# Reading the interface between a minibinder and a methyltransferase domain

Our target is a methyltransferase type 11 domain-containing protein from Streptomycetaceae: MLEIGCGTGRALAHLAQRGVKATGVDLSPVMVARTTERWGATGAQFHCAEVLDYLGSTAEAYDAVYSIFGAAWFTDPSKLFPLVRKRLNPGGVFVFSQPPAIPGAYGPQGMYKGGFAGKAMFTYRYSYRPPVWERLLTRAGFATAEARILDAPTPGHIGTLLARAQA

Our starting design is a minibinder of 82 residues: MPEFKGGKVLFEVHLEHDPDHAYRVVLAIKDGKLSALVEFYEKETQEVLEEYEVEFDKLEPELRKRVTEAVEYQILIYYNYN

This is the structural model for those sequences.
């Protein structure tokens, strides 16, 4: 099982405590160091790497890949999804959740994040309608793909895009 | 990193115009003012059909409203989830 953009590692640690072989990938060396110290005794493994580099170079195959407000939000799906498909065993599942698009703002959306040391931290997030997410998944070689928006319980609050694809 | 000659870039948004066309709008601070570089492009080919630079307050009102909404959403999700 692989989590791409694993953040605090809490979800992976929970799975590892239940005997699941759990691997996480995150770009942040500080976050990976913290999660390895916090959760390493569970048997969960954490890698500091860019997600496309990891998926392109690893020899591992997984039964499940997850992105929970993680790398599927930050990474061009035309590059990510074929690599995720490549690293799934037959019948394996890819699941991701992230903020939905607002109407009319589709594709990469970029923002300056207050960097330090004279270097701009400009980052992109990817937003599409649910049918477009499904098409991106099936064109990447997934056999099935479903995407939907879960409305927030409170009216006017941000919903959640949830997608699931099977190899 | 998007480029904006003579400016400090803050945002880039992509806004659908119709099934085949979209706007790319880069917002930057230039000479102490908020400016927009606007590209109108064909989605399939990525061909830029029209490009111009304008102070944000002089941007066409409907496009300005859409840019504002997209920027506000980016700020909201950034501070709620990062």
């Amino acid at each position: 099982m692989l989590e791409i953009g694993c953040g605090t590692g809490r979800a992976l640690a929970h799975l590892a405590q239940r005997g699941v072989k759990a691997t996480g990938v995150d770009l942040s060396p500080v976050m990976v160091a913290r999660t390895t110290e916090r959760w390493g005794a569970t048997g969960a493994q954490f890698h500091c790497a860019e997600v496309l580099d990891y998926l392109g170079s690893t020899a591992e195959a997984y039964d499940a890949v997850y992105s929970i407000f993680g790398a599927a939000w930050f990474t061009d799906p035309s590059k990510l999804f074929p690599l995720v498909r490549k690293r799934l065993n037959p019948g394996g599942v890819f699941v991701f959740s992230q903020p939905p698009a607002i109407p009319g703002a589709y594709g990469p959306q970029g923002m300056y994040k207050g960097g330090f040391a004279g270097k701009a931290m400009f980052t992109y997030r990817y937003s599409y309608r649910p049918p477009v997410w499904e098409r991106l998944l099936t064109r990447a070689g997934f056999a099935t793909a479903e995407a939907r928006i879960l409305d927030a319980p409170t009216p006017g609050h941000i919903g959640t895009l949830l997608a699931r694809a099977q190899a | 990193m998007p480029e904006f000659k003579g400016g400090k870039v803050l945002f880039e948004v992509h806004l659908e115009h119709d099934p085949d066309h979209a706007y790319r709008v880069v917002l930057a601070i230039k000479d102490g003012k908020l400016s927009a570089l606007v590209e109108f492009y064909e989605k399939e080919t990525q061909e830029v059909l029209e490009e111009y630079e304008v102070e944000f307050d002089k941007l066409e009102p409907e496009l300005r409203k859409r840019v504002t909404e997209a920027v506000e959403y980016q700020i909201l999700i950034y501070y709620n989830y990062n």

Let's begin with the site. The binder's first strand runs along target residues G104 to Y112, making backbone hydrogen bonds, while its side chains and the binder's N-terminus meet a surface that includes the target's F122 and Y124. Beside this, the binder's helix covers a largely hydrophobic patch formed by target F69, W73, P99, I102 and I158.

All the structures and binding effects we will discuss are computed rather than measured. In each trial we make one or two substitutions in the best design so far, which we call the reference.

## Trial 1: E12P

If we introduce E12P, what we will see is much looser predicted binding. Binder E12 sits in the first strand, where it pairs with the backbone of target G110, lies against F122 and Y124, and hydrogen bonds to Y124. With proline, no reliable bound arrangement emerges. Proline lacks an amide hydrogen and fits poorly within a strand, so it probably disrupts the pairing as well as the side-chain contacts.

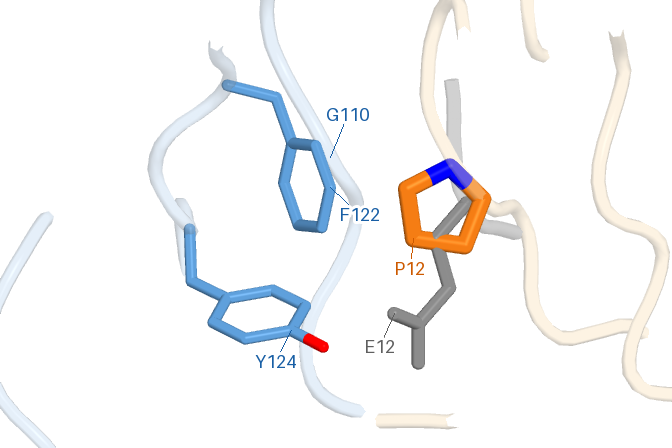
E12P with target G110, F122 and Y124, showing the old side chain in gray, the new one in orange and target residues in blue. In every panel, a dashed line is a polar contact in that particular model; a bond that most other predictions lack is treated as absent in the text.

## Trial 2: L15E

It is L15E that we consider next, and predicted binding worsens. On the binder's strand, leucine rests against target A105, whereas glutamate contacts G104 instead. The likely cost is the exchange of a nonpolar contact with alanine's methyl group for a charge with no evident partner.

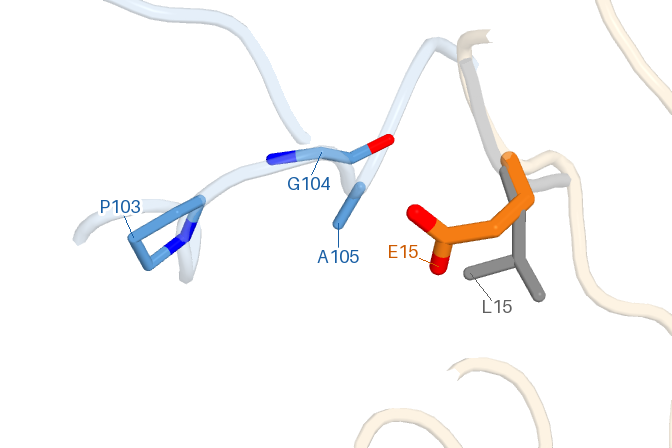
L15E with target P103, G104 and A105.

## Trial 3: E12R and A70L

Following E12R and A70L, the binder's predicted affinity decreases sharply. In the reference, binder E12 engages target G110, F122 and Y124, and binder A70, on the helix, just grazes target I102 and A105. The variant cannot be placed on the target with confidence. We have reversed a charge and added bulk together, so this trial alone cannot assign the blame.

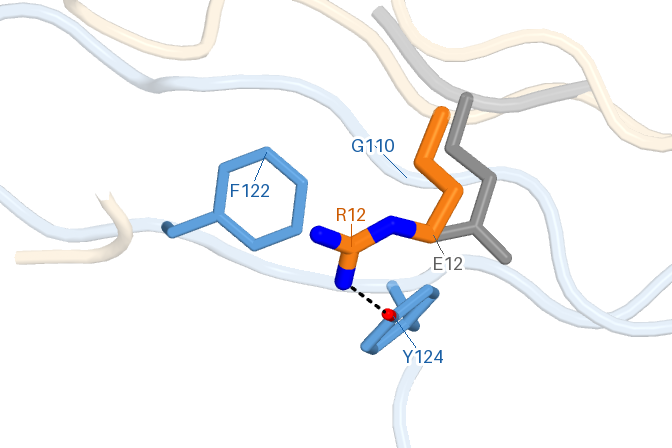
E12R with target G110, F122 and Y124.

## Trial 4: L10M

Compared with the reference, L10M produces roughly equivalent predicted binding. This position on the binder's strand makes a backbone hydrogen bond to target Y112 with either residue. Since the contact runs through the main chain, swapping similar nonpolar side chains plausibly matters little. We keep leucine.

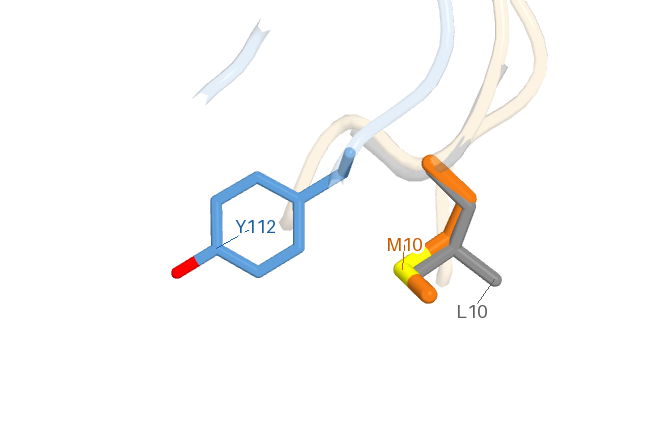
L10M with target Y112.

## Trial 5: A70V

A70V is expected to leave the binder about as able to bind the target. Like alanine, valine only brushes target I102 and A105 from the helix, though it also just reaches Q109. Elsewhere, the backbone hydrogen bond between binder H14 and target Y106 disappears. There seems to be room for a slightly larger side chain but no net benefit, and alanine stays.

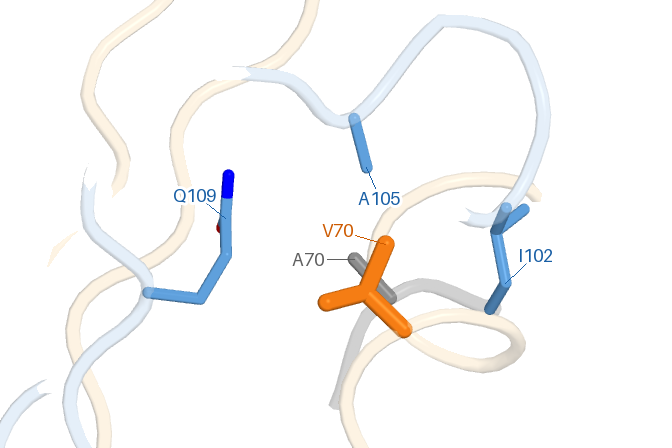
A70V with target I102, A105 and Q109.

## Trial 6: D18N

The D18N variant's affinity is estimated to be close to that of the reference. Position 18 lies further along the binder's first strand, and neither residue makes a lasting contact with the target. The charge is presumably too far from the interface to matter, and we do not carry the substitution forward.

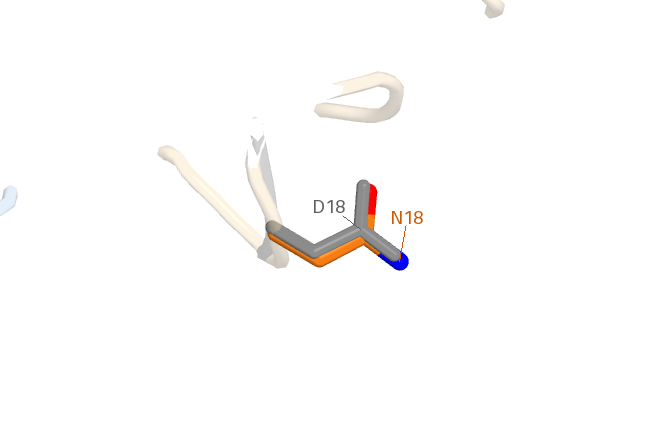
D18N, with no target residue near enough to be drawn.

## Trial 7: E12V and H14R

If we introduce E12V and H14R, we see looser predicted binding. Binder V12 keeps the backbone pairing with target G110 and the packing against F122 and Y124, but it cannot hydrogen bond to Y124.

Along the same strand, binder H14 pairs with the backbone of target Y106 and leans on P108. Arginine gives up both contacts, instead lying against Y106 and making a different hydrogen bond to its backbone, while the bond to target Q109 survives. Either substitution could account for the decline.

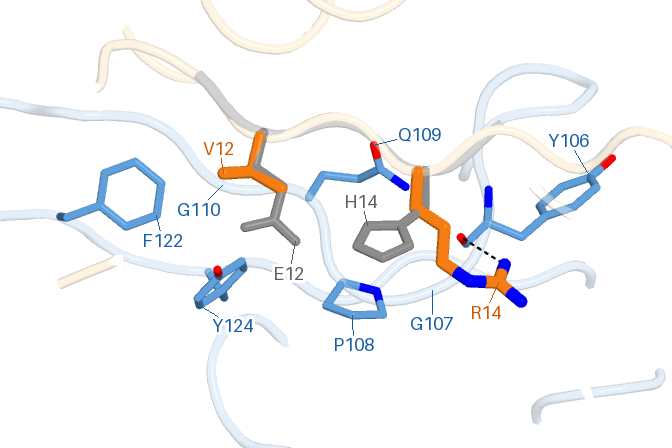
E12V and H14R with target Y106 through G110, F122 and Y124.

## Trial 8: E12R

It is E12R alone that we examine now, and predicted binding worsens greatly. In place of glutamate's contacts with target G110, F122 and Y124, we find no dependable complex. So E12R is enough to produce a loss like that in trial 3, and the effect of A70L remains unknown. Taken with the proline and valine variants, this suggests that the site prefers glutamate's combination of length, charge and hydrogen bonding.

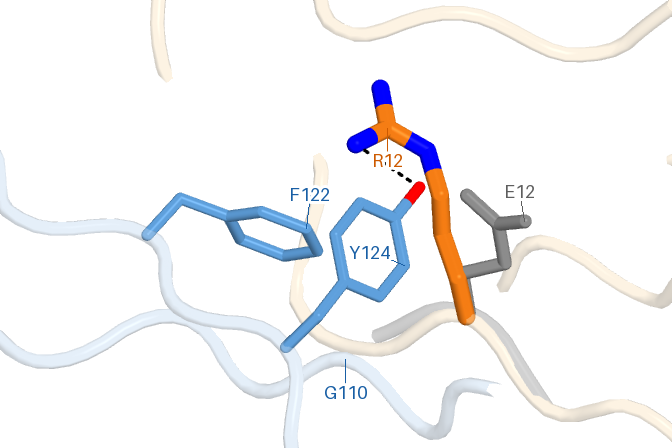
E12R with target G110, F122 and Y124.

## Trial 9: V13A and H14N

Following V13A and H14N, predicted affinity is maintained. Binder position 13 skims target Q109 as either valine or alanine. Binder N14 preserves histidine's backbone hydrogen bonds to target Y106 and Q109, and trades packing against P108 for a hydrogen bond to its backbone. The histidine ring therefore seems dispensable, at least in this pair. The starting design remains our reference.

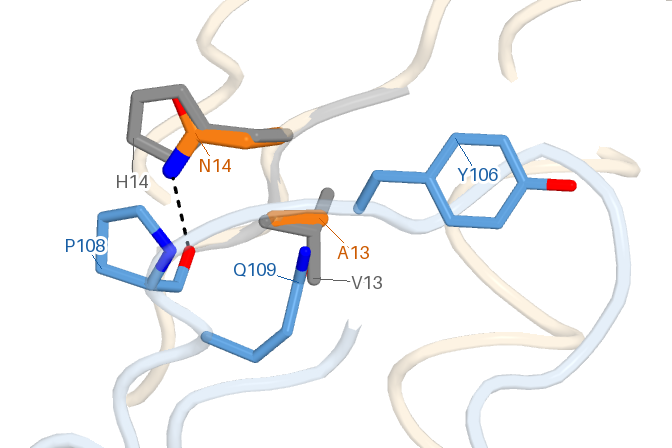
V13A and H14N with target Y106, P108 and Q109.

## Trial 10: M1P

Compared with the reference, M1P produces tighter predicted binding. At the tip of the binder's N-terminal loop, both methionine and proline lie against target F122, and the variant loses the backbone bond between binder L10 and target Y112. Proline's rigid ring may sit well on an aromatic face, but the contacts do not really explain the gain. This variant becomes the reference.

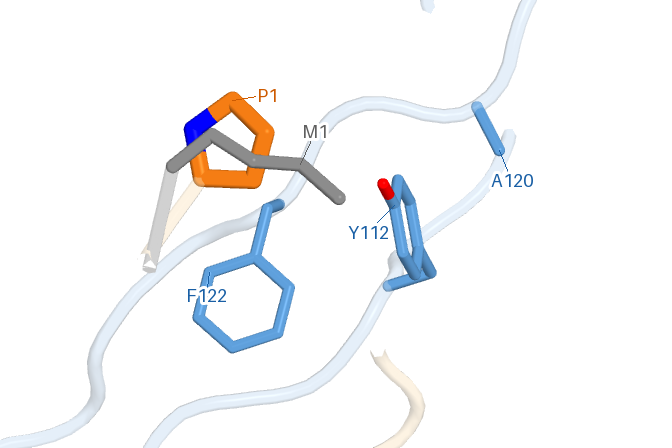
M1P with target Y112, A120 and F122.

## Trial 11: I77L

I77L is expected to leave the binder better able to bind the target. From the binder's helix, isoleucine contacts target W73 and P99. Leucine keeps both and also reaches target I158, which binder Y73 releases. Meanwhile, binder Q74 gains a hydrogen bond to target R125.

Notice that the two side chains are the same size. Leucine branches further from the backbone, which generally suits a helix and may fit this hydrophobic patch better. We carry I77L forward with M1P.

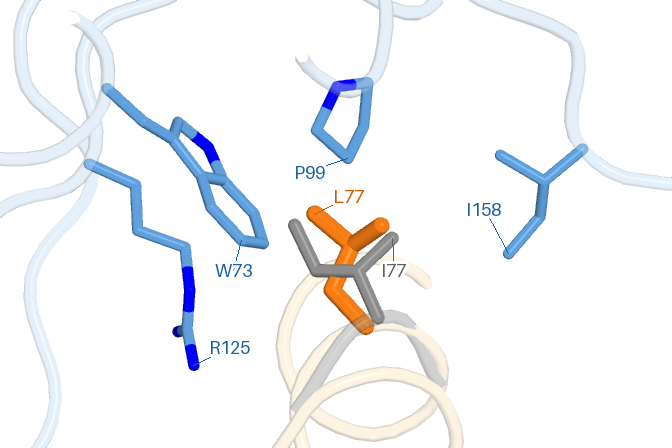
I77L with target W73, P99, R125 and I158.

## Trial 12: V13H

The V13H variant's affinity is estimated to be far lower than that of the reference. Binder V13 has only a glancing contact with target Q109, yet with histidine there is no convincing bound structure. Since alanine is tolerated in trial 9, a reasonable inference is that a larger, polar ring cannot be accommodated where the binder's strand meets the target. A position with little contact may still have little room.

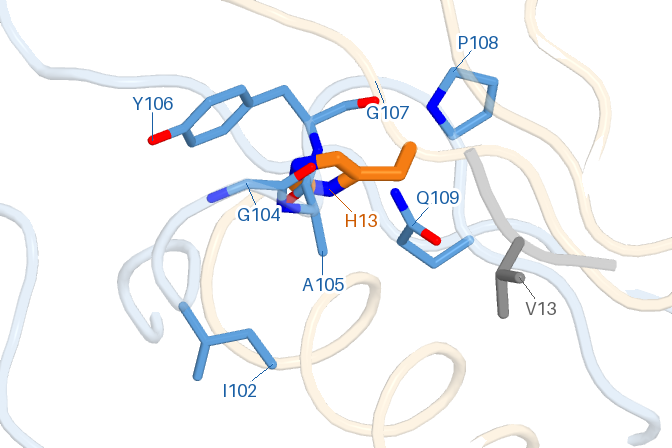
V13H, overlaid on the reference's pose, with target I102 and G104 through Q109.

## Trial 13: Y81L

If we introduce Y81L, the prediction is looser binding. Near the end of the binder's helix, Y81 in the reference spans target F69, W73, P99 and I158. Leucine keeps the others but loses I158. Binder L77 also loses target I158, although binder Y73 regains it. The broad aromatic ring probably covers this patch more fully than leucine can, so tyrosine stays.

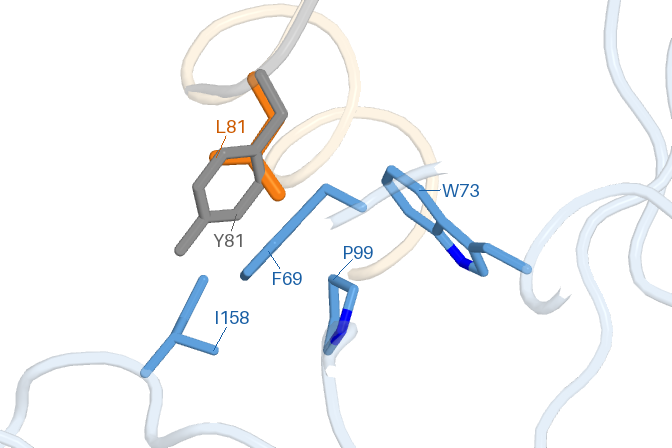
Y81L with target F69, W73, P99 and I158.

## Trial 14: R66Y

It is R66Y that concerns us here, and predicted binding worsens severely. Binder R66 reaches from the helix to hydrogen bond with the backbone of target G104, the same residue that pairs with binder E16. The tyrosine variant has no well-defined placement on the target. Arginine's long, flexible, positive side chain suits a backbone carbonyl, and a stiff ring probably cannot reproduce that geometry.

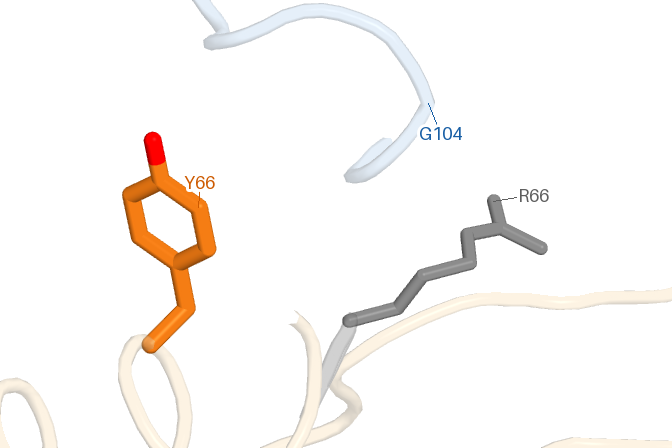
R66Y, overlaid on the reference's pose, with target G104.

## Trial 15: Y78T and N82Q

Following Y78T and N82Q, predicted affinity increases. On the binder's helix, Y78 rests on target M111 and K113, whereas threonine hydrogen bonds to target R125. At the binder's C-terminus, N82's backbone hydrogen bond to target K113 gives way to a faint contact from glutamine.

The neighbors respond as well. Binder Q74 adds a backbone hydrogen bond to target R125, binder L77 now packs against that arginine, and binder Y73 returns to target I158. A smaller polar residue at 78 may let the helix settle around R125, but we cannot credit either substitution alone. Both enter the reference.

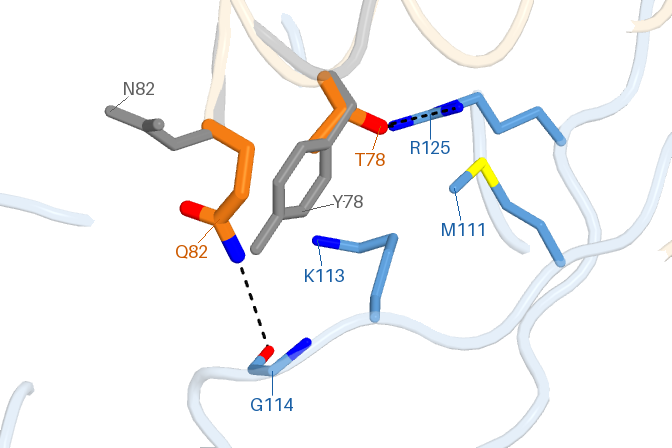
Y78T and N82Q with target M111, K113, G114 and R125.

## Trial 16: E69R

Compared with the reference, E69R produces about the same predicted binding. Either residue at this position on the binder's helix makes only marginal contact with target I102. Unlike at position 12, reversing the charge has little effect, probably because this side chain lies at the rim of the interface. We keep glutamate.

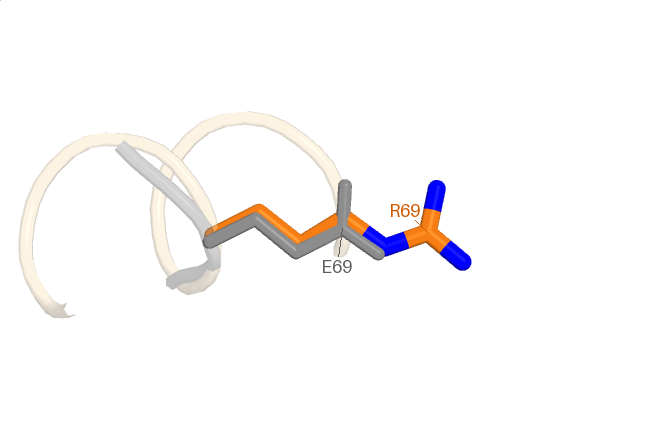
E69R, with no target residue near enough to be drawn.

## What this target wants from a binder

The best design carries M1P, I77L, Y78T and N82Q, and is predicted to bind far better than the start, with a confidently modelled interface: PPEFKGGKVLFEVHLEHDPDHAYRVVLAIKDGKLSALVEFYEKETQEVLEEYEVEFDKLEPELRKRVTEAVEYQILLTYNYQ

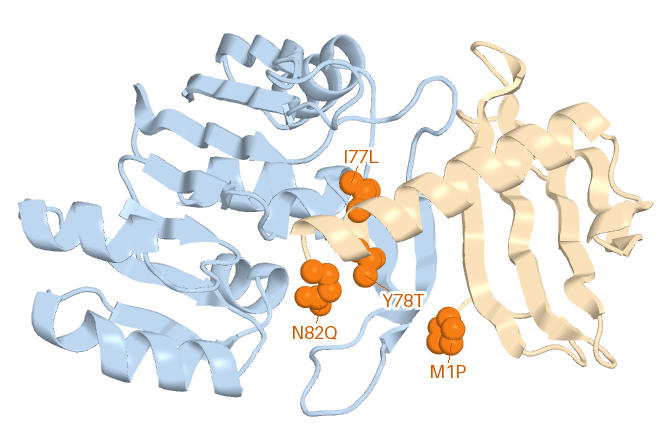
The final complex, with the target in pale blue, the binder in pale orange and the side chains that differ from the start as orange spheres.

The predictions favor a binder strand whose positions 12, 14 and 16 pair with the backbone of target G110, Y106 and G104. Position 12 does best as glutamate, which both packs against and hydrogen bonds to target Y124. Position 13 appears to need a small side chain, and position 15 a nonpolar one facing target A105. At the N-terminus, proline is preferred to methionine beside target F122.

On the binder's helix, they favor arginine at 66 for the backbone of target G104, leucine at 77 against target W73 and P99, and tyrosine at 81 across the hydrophobic patch, with binder Y73 and L76 covering target I158. Polar Q74 and T78 engage target R125, although T78 is tested only together with Q82.

They disfavor proline or arginine at binder position 12, the E12V and H14R pair, histidine at 13, glutamate at 15, tyrosine at 66 and leucine at 81. Conservative substitutions at 10, 18 and 70, and a charge reversal at 69, make little predicted difference. Overall, the predictions favor preserving the center of the strand and R66 while refining the fit at the N-terminus and the far end of the helix.